Shaping a minibinder against AF_0758

A phenylalanine at the end of a helix marked this site on AF_0758, an uncharacterized protein from Archaeoglobus fulgidus. The site also took in hydrophobic strand residues, scattered charges and a long loop.

Target sequence: NTMTEDMKRSVMSQSLEQSFKKIQYIIHSVSFGEVPSQAVEIELQGGTLTLDKSDPEFIVAFVNYTETNPSNLPCGRVPNSVPLCINLSTGRLYTACTHTGYNFSACTLNHTIGKIVYRYKDWFLTLEAGSVFSKYSNQDYSKLLYEPRILYNATLSTPGKRFLVMTIPLLDGELSIGGSGRFRFVLNEGNSNVSLISVSNLGQDFNDAYVILRGTENKDAWCRFFERSGDVFNTTLDDTKTSYRRCSNSENAMASIKLSNVHEIIVIFRQVLFST

Starting binder, 92 residues: SDRYEIRVRTNDPWEARYIALEIQFLAYEMGYEVTIVIEGDEVRIRFRGDPDELEEFLDAIRYIAQRFAYRLARELGKPVPEITVTVHTEDS

Backbone model:
């Protein structure tokens, strides 16, 4: 007795999704320093698995809407940040600002964080920014399968202020495998950067803070995740100087959200290296 | 099912923030809904479950707290902090 083709696709997809959940866990275990390295075995079932180091970019930006020279911003308050001009409509970074609508001076934490992508025919699984997404090429939307390590459902006791902690893996190294059978790769510990930012005085030096994921194929799923977390993230998506965009027809494949009602932000970037 | 408040005492308010992230993710992975509040250097996790679920969650939290203390000491170049985990029943 053979399974129907629909049943075979269902078993395959469940198996690959569980493999990506294990990869997500292993990325965390290596990132958190529990082990320096760990091997992964995966059955690719005729698909391909590749590391793309070119996309996406993860940006945290502390913006001053009136300062025309980014170098005048006190970016020392944002450890490891760089004074740059950001276009809040596209997420692009420049050394100079013109303040032509969406271009603003900012202290930025910017990394190209990479992604791993499994592809089988019209089906894709992506791990990016510590999250796992499923997408079919004939659909305009993605499904968030496994959430990122972002603490967004917690408060400081008094006066009920909120804080945000984000751990973002930076994926590097080499991975390009495909075919049938069992394949093996290794994840290794890399470098880390920890940035601790108090946002309680933003109105003195910065008007707003933003989290931006640029170059993602999963912008709609990221946007739905941010909207579900609205107590921490500003769900009022448009104002005169900036916008959060519902992830639709943007040519830049960007998800962006203004941080609001947040007292403190901790961002941890942890490098994880793939090898075969 | 009973209401519990798990308290994780750290040595520094920044330690509390880091460990709260790990506890929230742990709760998510275990399928538990929790409410997290931080008071200074203490993480308070409100949890509803039966005693077996509580014991399982406590064991996991203690394990993570220990691993987190070692990581934090390494990252900051400081002595390994002492982290304690206690449980309190919220029902009066």
């Amino acid at each position: 007795n053979t399974m129907t083709e629909d049943m075979k696709r269902s078993v395959m997809s469940q198996s690959l999704e569980q493999s990506f959940k294990k990869i997500q866990y292993i990325i965390h275990s290596v990132s958190f320093g529990e082990v320096p390295s760990q091997a992964v075995e995966i059955e690719l079932q005729g698909g391909t698995l590749t590391l793309d180091k070119s996309d996406p970019e993860f940006i945290v930006a502390f913006v001053n809407y009136t300062e025309t020279n980014p170098s005048n911003l006190p970016c020392g308050r944002v450890p490891n940040s760089v004074p740059l001009c950001i276009n809040l409509s596209t997420g692009r970074l420049y050394t100079a600002c013109t303040h032509t609508g969406y271009n603003f001076s900012a202290c930025t934490l910017n990394h190209t964080i990479g992604k791993i992508v499994y592809r089988y025919k019209d089906w894709f699984l992506t791990l990016e920014a510590g999250s796992v997404f499923s997408k079919y090429s004939n659909q305009d939307y993605s499904k968030l399968l496994y959430e990122p390590r972002i603490l967004y459902n917690a408060t400081l006791s008094t006066p009920g202020k909120r804080f945000l902690v984000m751990t973002i893996p930076l994926l590097d190294g080499e991975l390009s495998i495909g075919g049938s059978g069992r394949f093996r790769f290794v994840l290794n510990e890399g470098n880390s950067n920890v940035s601790l930012i108090s946002v309680s005085n933003l109105g003195q030096d910065f008007n707003d803070a933003y989290v931006i994921l640029r170059g993602t194929e999963n912008k709609d799923a990221w946007c739905r995740f941010f909207e579900r977390s609205g107590d921490v993230f500003n769900t009022t998506l448009d104002d005169t100087k900036t916008s959060y965009r519902r992830c639709s027809n943007s040519e830049n494949a960007m998800a962006s959200i203004k941080l609001s009602n947040v007292h403190e932000i901790i961002v941890i970037f942890r490098q994880v290296l793939f090898s075969t | 099912s009973d209401r519990y408040e798990i308290r994780v005492r750290t040595n520094d308010p920044w330690e509390a923030r880091y460990i709260a992230l790990e506890i929230q993710f742990l709760a998510y992975e275990m399928g538990y809904e929790v409410t997290i509040v931080i008071e200074g250097d203490e993480v308070r996790i409100r949890f509803r479950g039966d005693p077996d679920e509580l014991e399982e969650f406590l064991d996991a939290i203690r394990y993570i707290a220990q691993r987190f203390a070692y990581r934090l000491a390494r990252e900051l170049g400081k002595p390994v902090p002492e982290i304690t985990v206690t449980v309190h029943t919220e029902d009066s």

The binder's first helix lay across the site, its second helix reached that phenylalanine, target Phe32, and its second strand paired with the target's loop. Each round made swaps in the parent, the best design so far. All structures and binding outcomes were computed, not measured.

Round 1. Binder Glu29 went to Ser, Ala60 to Ser and Tyr70 to Glu; none had touched the target consistently. After these swaps, predicted affinity was probably lower, and the parent stayed. The new residues made no lasting contacts either, and small gains elsewhere did not explain the apparent decline.

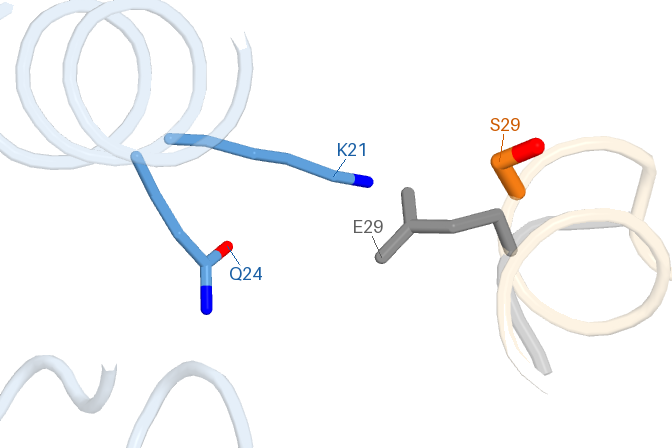
Binder Glu29 to Ser near target Lys21 and Gln24, with the old side chain gray, the new one orange and target residues blue. The close-ups each come from a single predicted structure, whose polar contacts are dashed; the text goes by what most predictions agree on, which may be fewer bonds.

Round 2. Binder Ala20, which grazed target Leu151, became Val; Val37, against target Ser157, became Asn; and Arg71, against target Phe32 and near Arg270, became Met. With these swaps, engagement was predicted to be impaired, and they were dropped. No reliable bound arrangement emerged, so contacts could not identify a cause.

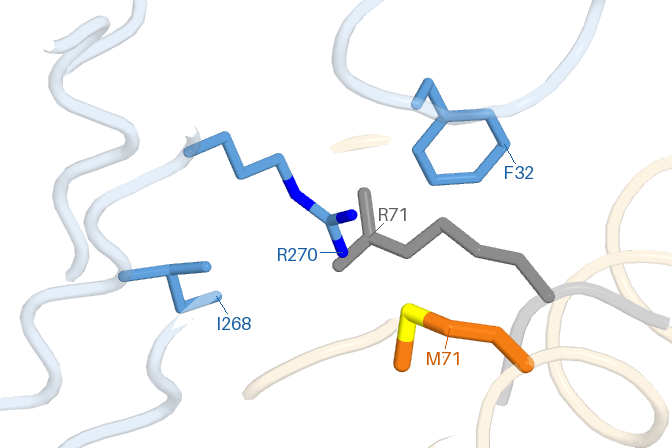
Binder Arg71 to Met, with target Phe32, Ile268 and Arg270.

Round 3. Binder Tyr18 went to Ile, Glu22 to Trp and Val34 to Asn. Tyr18 had rested on target Ile268, and Val34 had brushed target Asn153. Glu22 had hydrogen-bonded to target His28, touched Phe32 and formed a salt bridge with Arg149. This variant was predicted to bind far worse and was discarded. Its placement was uncertain, though a bulky indole plausibly fitted poorly where a carboxylate had polar partners.

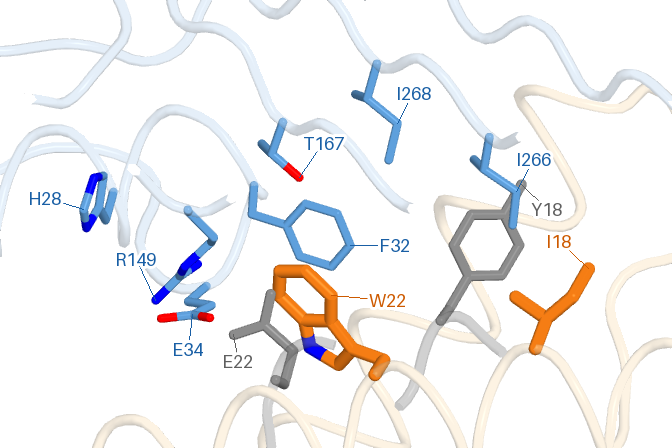
Binder Glu22 to Trp and Tyr18 to Ile, with target His28, Phe32, Arg149 and Ile268.

Round 4. Binder Phe25 went to Tyr, Tyr70 to Lys, Arg74 to Trp and Glu75 to Arg. Phe25 had leaned on target Arg149, Tyr70 had lacked a partner, and Arg74 and Glu75 had formed salt bridges with target Glu189 and Arg270, respectively. Modelled binding improved, making this the parent. Tyr25 lay along target residues 147 to 149 and hydrogen-bonded to target Gln24 and the Glu147 backbone. Arg75 paired with target Glu189, despite the like charge of Arg270 nearby, while Lys70 and Trp74 made no lasting contact. The added hydroxyl may have helped, but no swap was isolated.

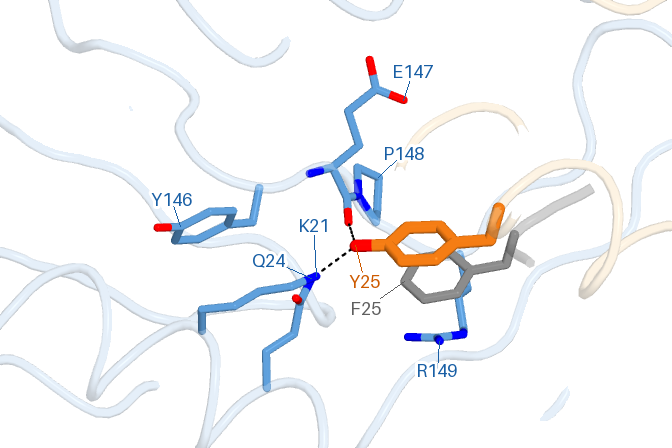
Binder Phe25 to Tyr, with target Gln24, Glu147, Pro148 and Arg149.

Round 5. Binder Leu21, nestled against target Arg149, Ile150 and Leu151, became Ser. Between variant and parent, the predicted advantage went to the parent. Serine touched target Leu151 and Val165 but no longer Arg149 or Ile150. A small polar side chain probably covered this largely hydrophobic patch too poorly.

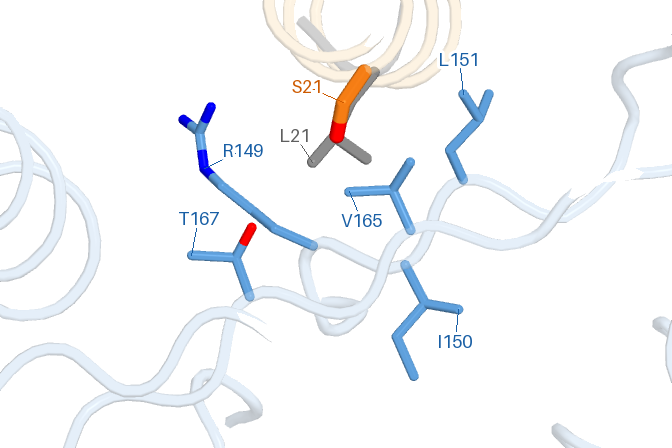
Binder Leu21 to Ser, with target Arg149, Ile150, Leu151 and Val165.

Round 6. Binder Tyr25 went to Asp and Glu39 to Tyr. Tyr25 had engaged target Gln24 and residues 147 to 149, whereas Glu39 had only skimmed target Ser157. After these swaps, computed affinity was far lower, and the parent stood. The complex could not be modelled with confidence. Aspartate probably gave up the ring's packing while bringing negative charge toward target Glu147, although Tyr39 could have contributed.

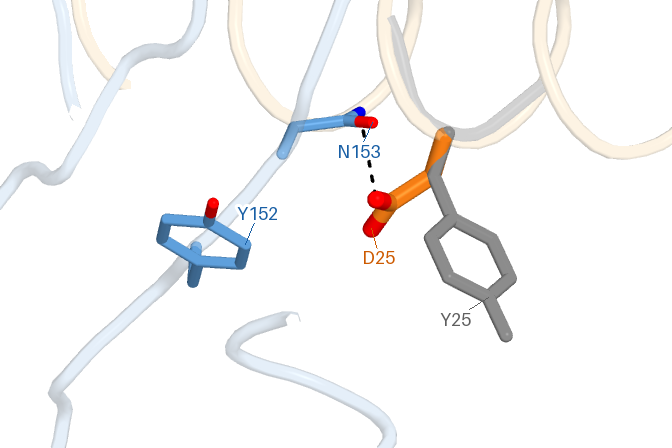
Binder Tyr25 to Asp, with the old binder laid onto the new pose and target Tyr152 and Asn153 drawn.

Round 7. Binder Glu15, which had no regular target partner, and Tyr18, which rested on target Ile268, both became Leu. With this pair, engagement was expected to be enhanced, and the variant became the parent. Leu18 still met target Ile268, while Leu15 found no partner. Binder Leu21 now reached target Val165 and Met166, and binder Tyr25 hydrogen-bonded to target Lys21. The helix may have settled more snugly onto the hydrophobic strands, through either swap or both.

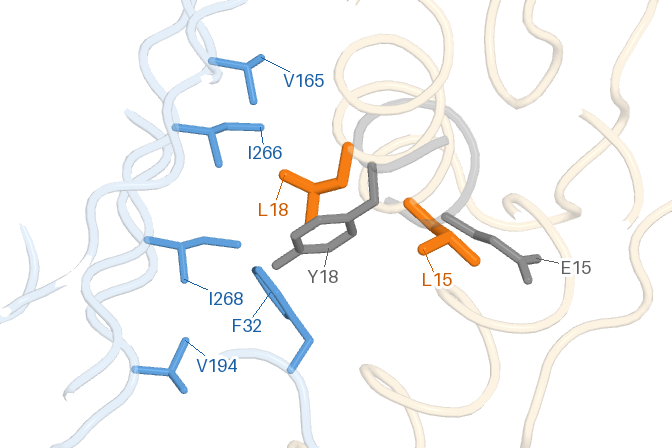
Binder Tyr18 to Leu and Glu15 to Leu, with target Phe32, Val165, Ile266 and Ile268.

Round 8. Binder Tyr25 went to Trp and Arg75 to Glu. The tyrosine had hydrogen-bonded to target Lys21, Gln24 and the Glu147 backbone, and the arginine had paired with target Glu189. This variant was predicted to bind about the same, so the parent remained. Trp25 lost those hydrogen bonds but lay against the target's Tyr25 and Arg149. Glu75 hydrogen-bonded to target Asn193 and formed a salt bridge with Arg270. Gains and losses may have cancelled.

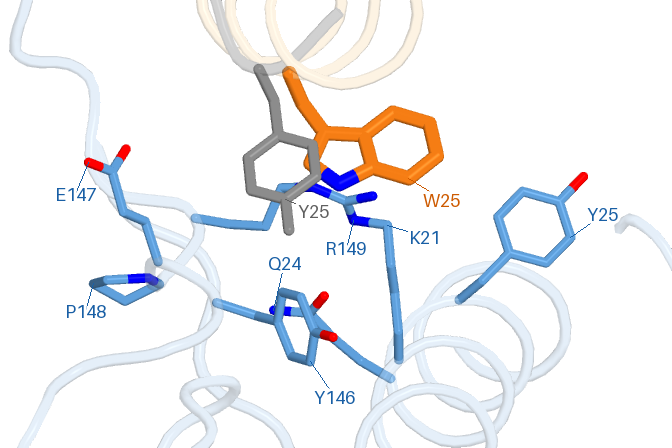
Binder Tyr25 to Trp, with the target's Lys21, Gln24, Tyr25 and Arg149.

Round 9. Binder Arg75, paired with target Glu189 but close to Arg270, became Tyr, and binder Val80, a loop residue off the interface, became Thr. Here modelled binding improved greatly, and both swaps passed into the parent. Tyr75 fitted against target Phe32, Ile268 and Arg270, hydrogen-bonding to Arg270 and the Ser31 backbone. A neutral ring with a polar tip probably relieved repulsion while filling this mixed surface. Thr80 stayed off the target, making Tyr75 the likelier cause, though it was not tested alone.

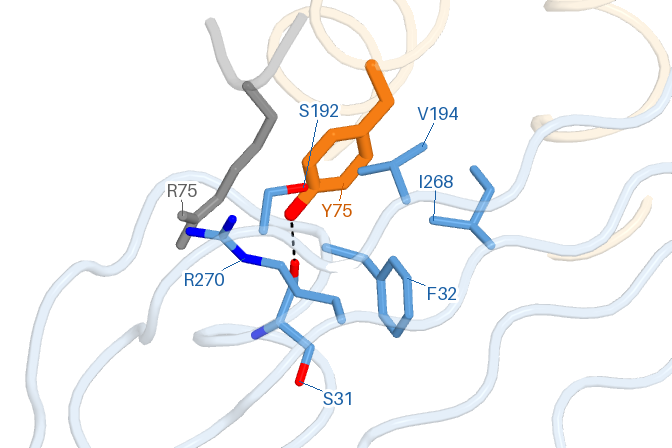
Binder Arg75 to Tyr, with the old binder laid onto the new pose beside target Ser31, Phe32, Ile268 and Arg270.

Round 10. Binder Trp74, without a stable target contact, became Arg, and Tyr75, bonded to target Ser31 and Arg270, became Trp. In predicted binding, the parent held the advantage. Arg74 only grazed target Gly33. Trp75 lay on target Val194, Ile268 and Arg270 without tyrosine's hydrogen bonds, a loss that may explain part of the decline.

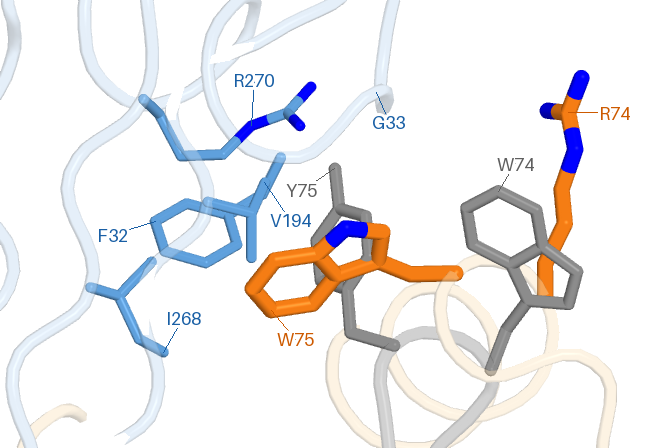
Binder Tyr75 to Trp and Trp74 to Arg, with the old binder laid onto the new pose beside target Gly33, Val194, Ile268 and Arg270.

Round 11. Binder Leu15, which made no persistent target contact, became Ala. After this single swap, predicted affinity was lower, so leucine was kept. Alanine had no partner either, but binder Leu21 lost touch with target Met166 and Thr167. The effect was presumably indirect, perhaps through how the first helix sat.

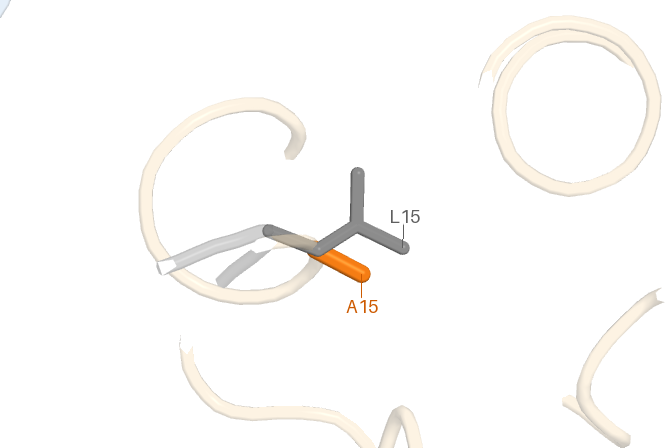
Binder Leu15 to Ala, with no target residue near enough to draw.

Round 12. Binder Lys70, by now resting against target Glu34, and Trp74, still unpartnered, both became Arg. With these arginines, engagement was expected to be impaired, and the parent stayed. Neither held onto the target, and binder Phe68 lost contact with target His28 and Ser29, suggesting a shift of the second helix.

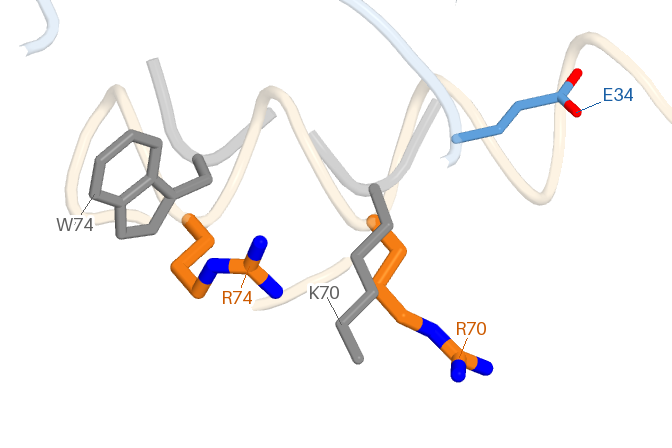
Binder Lys70 to Arg and Trp74 to Arg, with target Glu34.

Round 13. Binder Leu15, off the interface, became Met; Lys70, against target Glu34, became Arg; and Tyr75, bonded to target Ser31 and Arg270, became Trp. This variant was predicted to bind worse and was set aside. Arg70 gained a salt bridge with target Glu34, while Trp75 again met target Val194, Ile268 and Arg270 without hydrogen bonds. The new charge pair apparently could not offset the other changes.

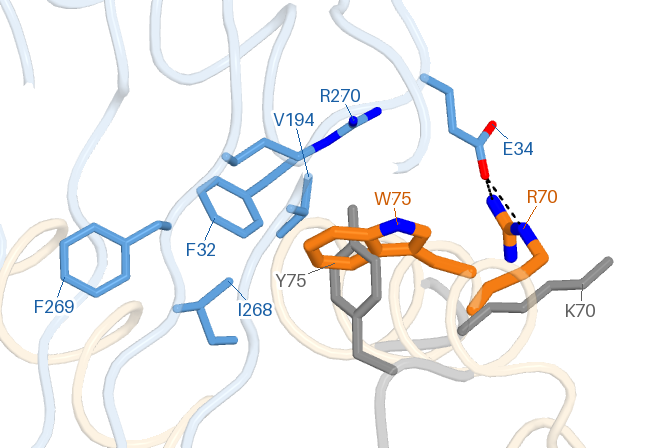
Binder Tyr75 to Trp and Lys70 to Arg, with the old binder laid onto the new pose beside target Glu34, Val194, Ile268 and Arg270.

Round 14. Binder Leu15 went to Ala, Trp74 to Arg and Tyr75 to Trp. Only Tyr75 had consistently met the target, at Ser31, Phe32, Ile268 and Arg270. Here modelled binding suffered, leaving the parent in place. Trp75 touched only target Ser31 and Phe32, and the other two found no partners. The result echoed rounds 10 and 11, perhaps for the same reasons.

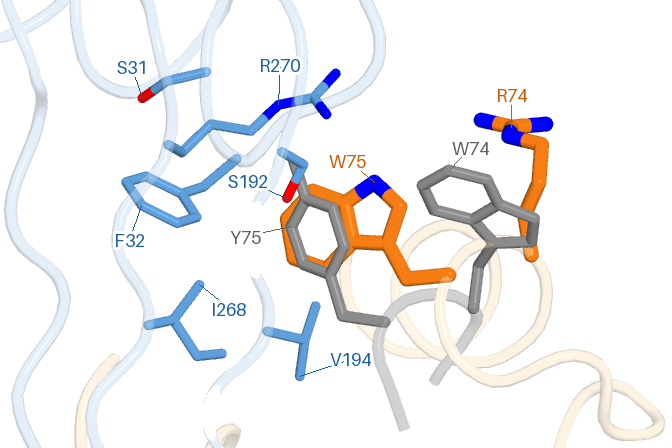
Binder Tyr75 to Trp and Trp74 to Arg, with target Ser31, Phe32, Ile268 and Arg270.

The best design came from round 9 and was predicted to bind far better than the start, with a confidently modelled interface. It carried Glu15 to Leu, Tyr18 to Leu, Phe25 to Tyr, Tyr70 to Lys, Arg74 to Trp, Glu75 to Tyr and Val80 to Thr.

Final sequence: SDRYEIRVRTNDPWLARLIALEIQYLAYEMGYEVTIVIEGDEVRIRFRGDPDELEEFLDAIRYIAQRFAKRLAWYLGKPTPEITVTVHTEDS

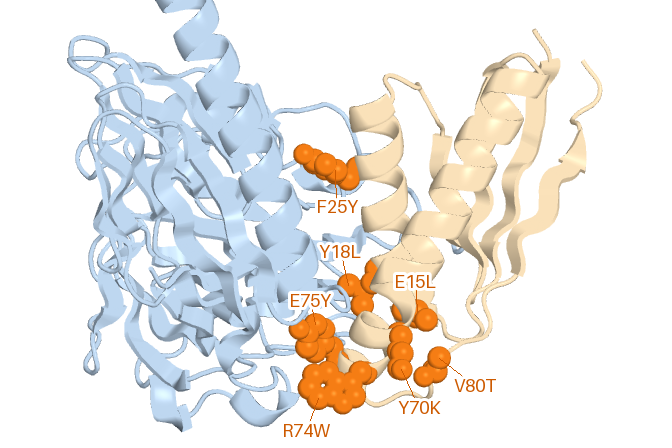
The final complex, with the target pale blue, the binder pale orange and side chains differing from the start as orange spheres.

On the binder's first helix, the predictions favored Leu21 and Leu18 over the target's hydrophobic surface, apparently with indirect support from Leu15. They favored an aromatic ring at binder position 25 against target Arg149, and retained binder Glu22 beside target His28. Never swapped, binder Trp14 and Arg17 covered target Glu264 and Ile266, while binder Ile36 and Ile38 paired backbones with the target's loop.

On the second helix, the predictions favored Tyr75, which combined packing against target Phe32 with hydrogen bonds to Ser31 and Arg270. They disfavored shrinking binder Leu21 to Ser or Leu15 to Ala. Less certainly, because these came only in combinations, they argued against Trp22, Asp25, Trp75 and a return to Arg74 in the binder.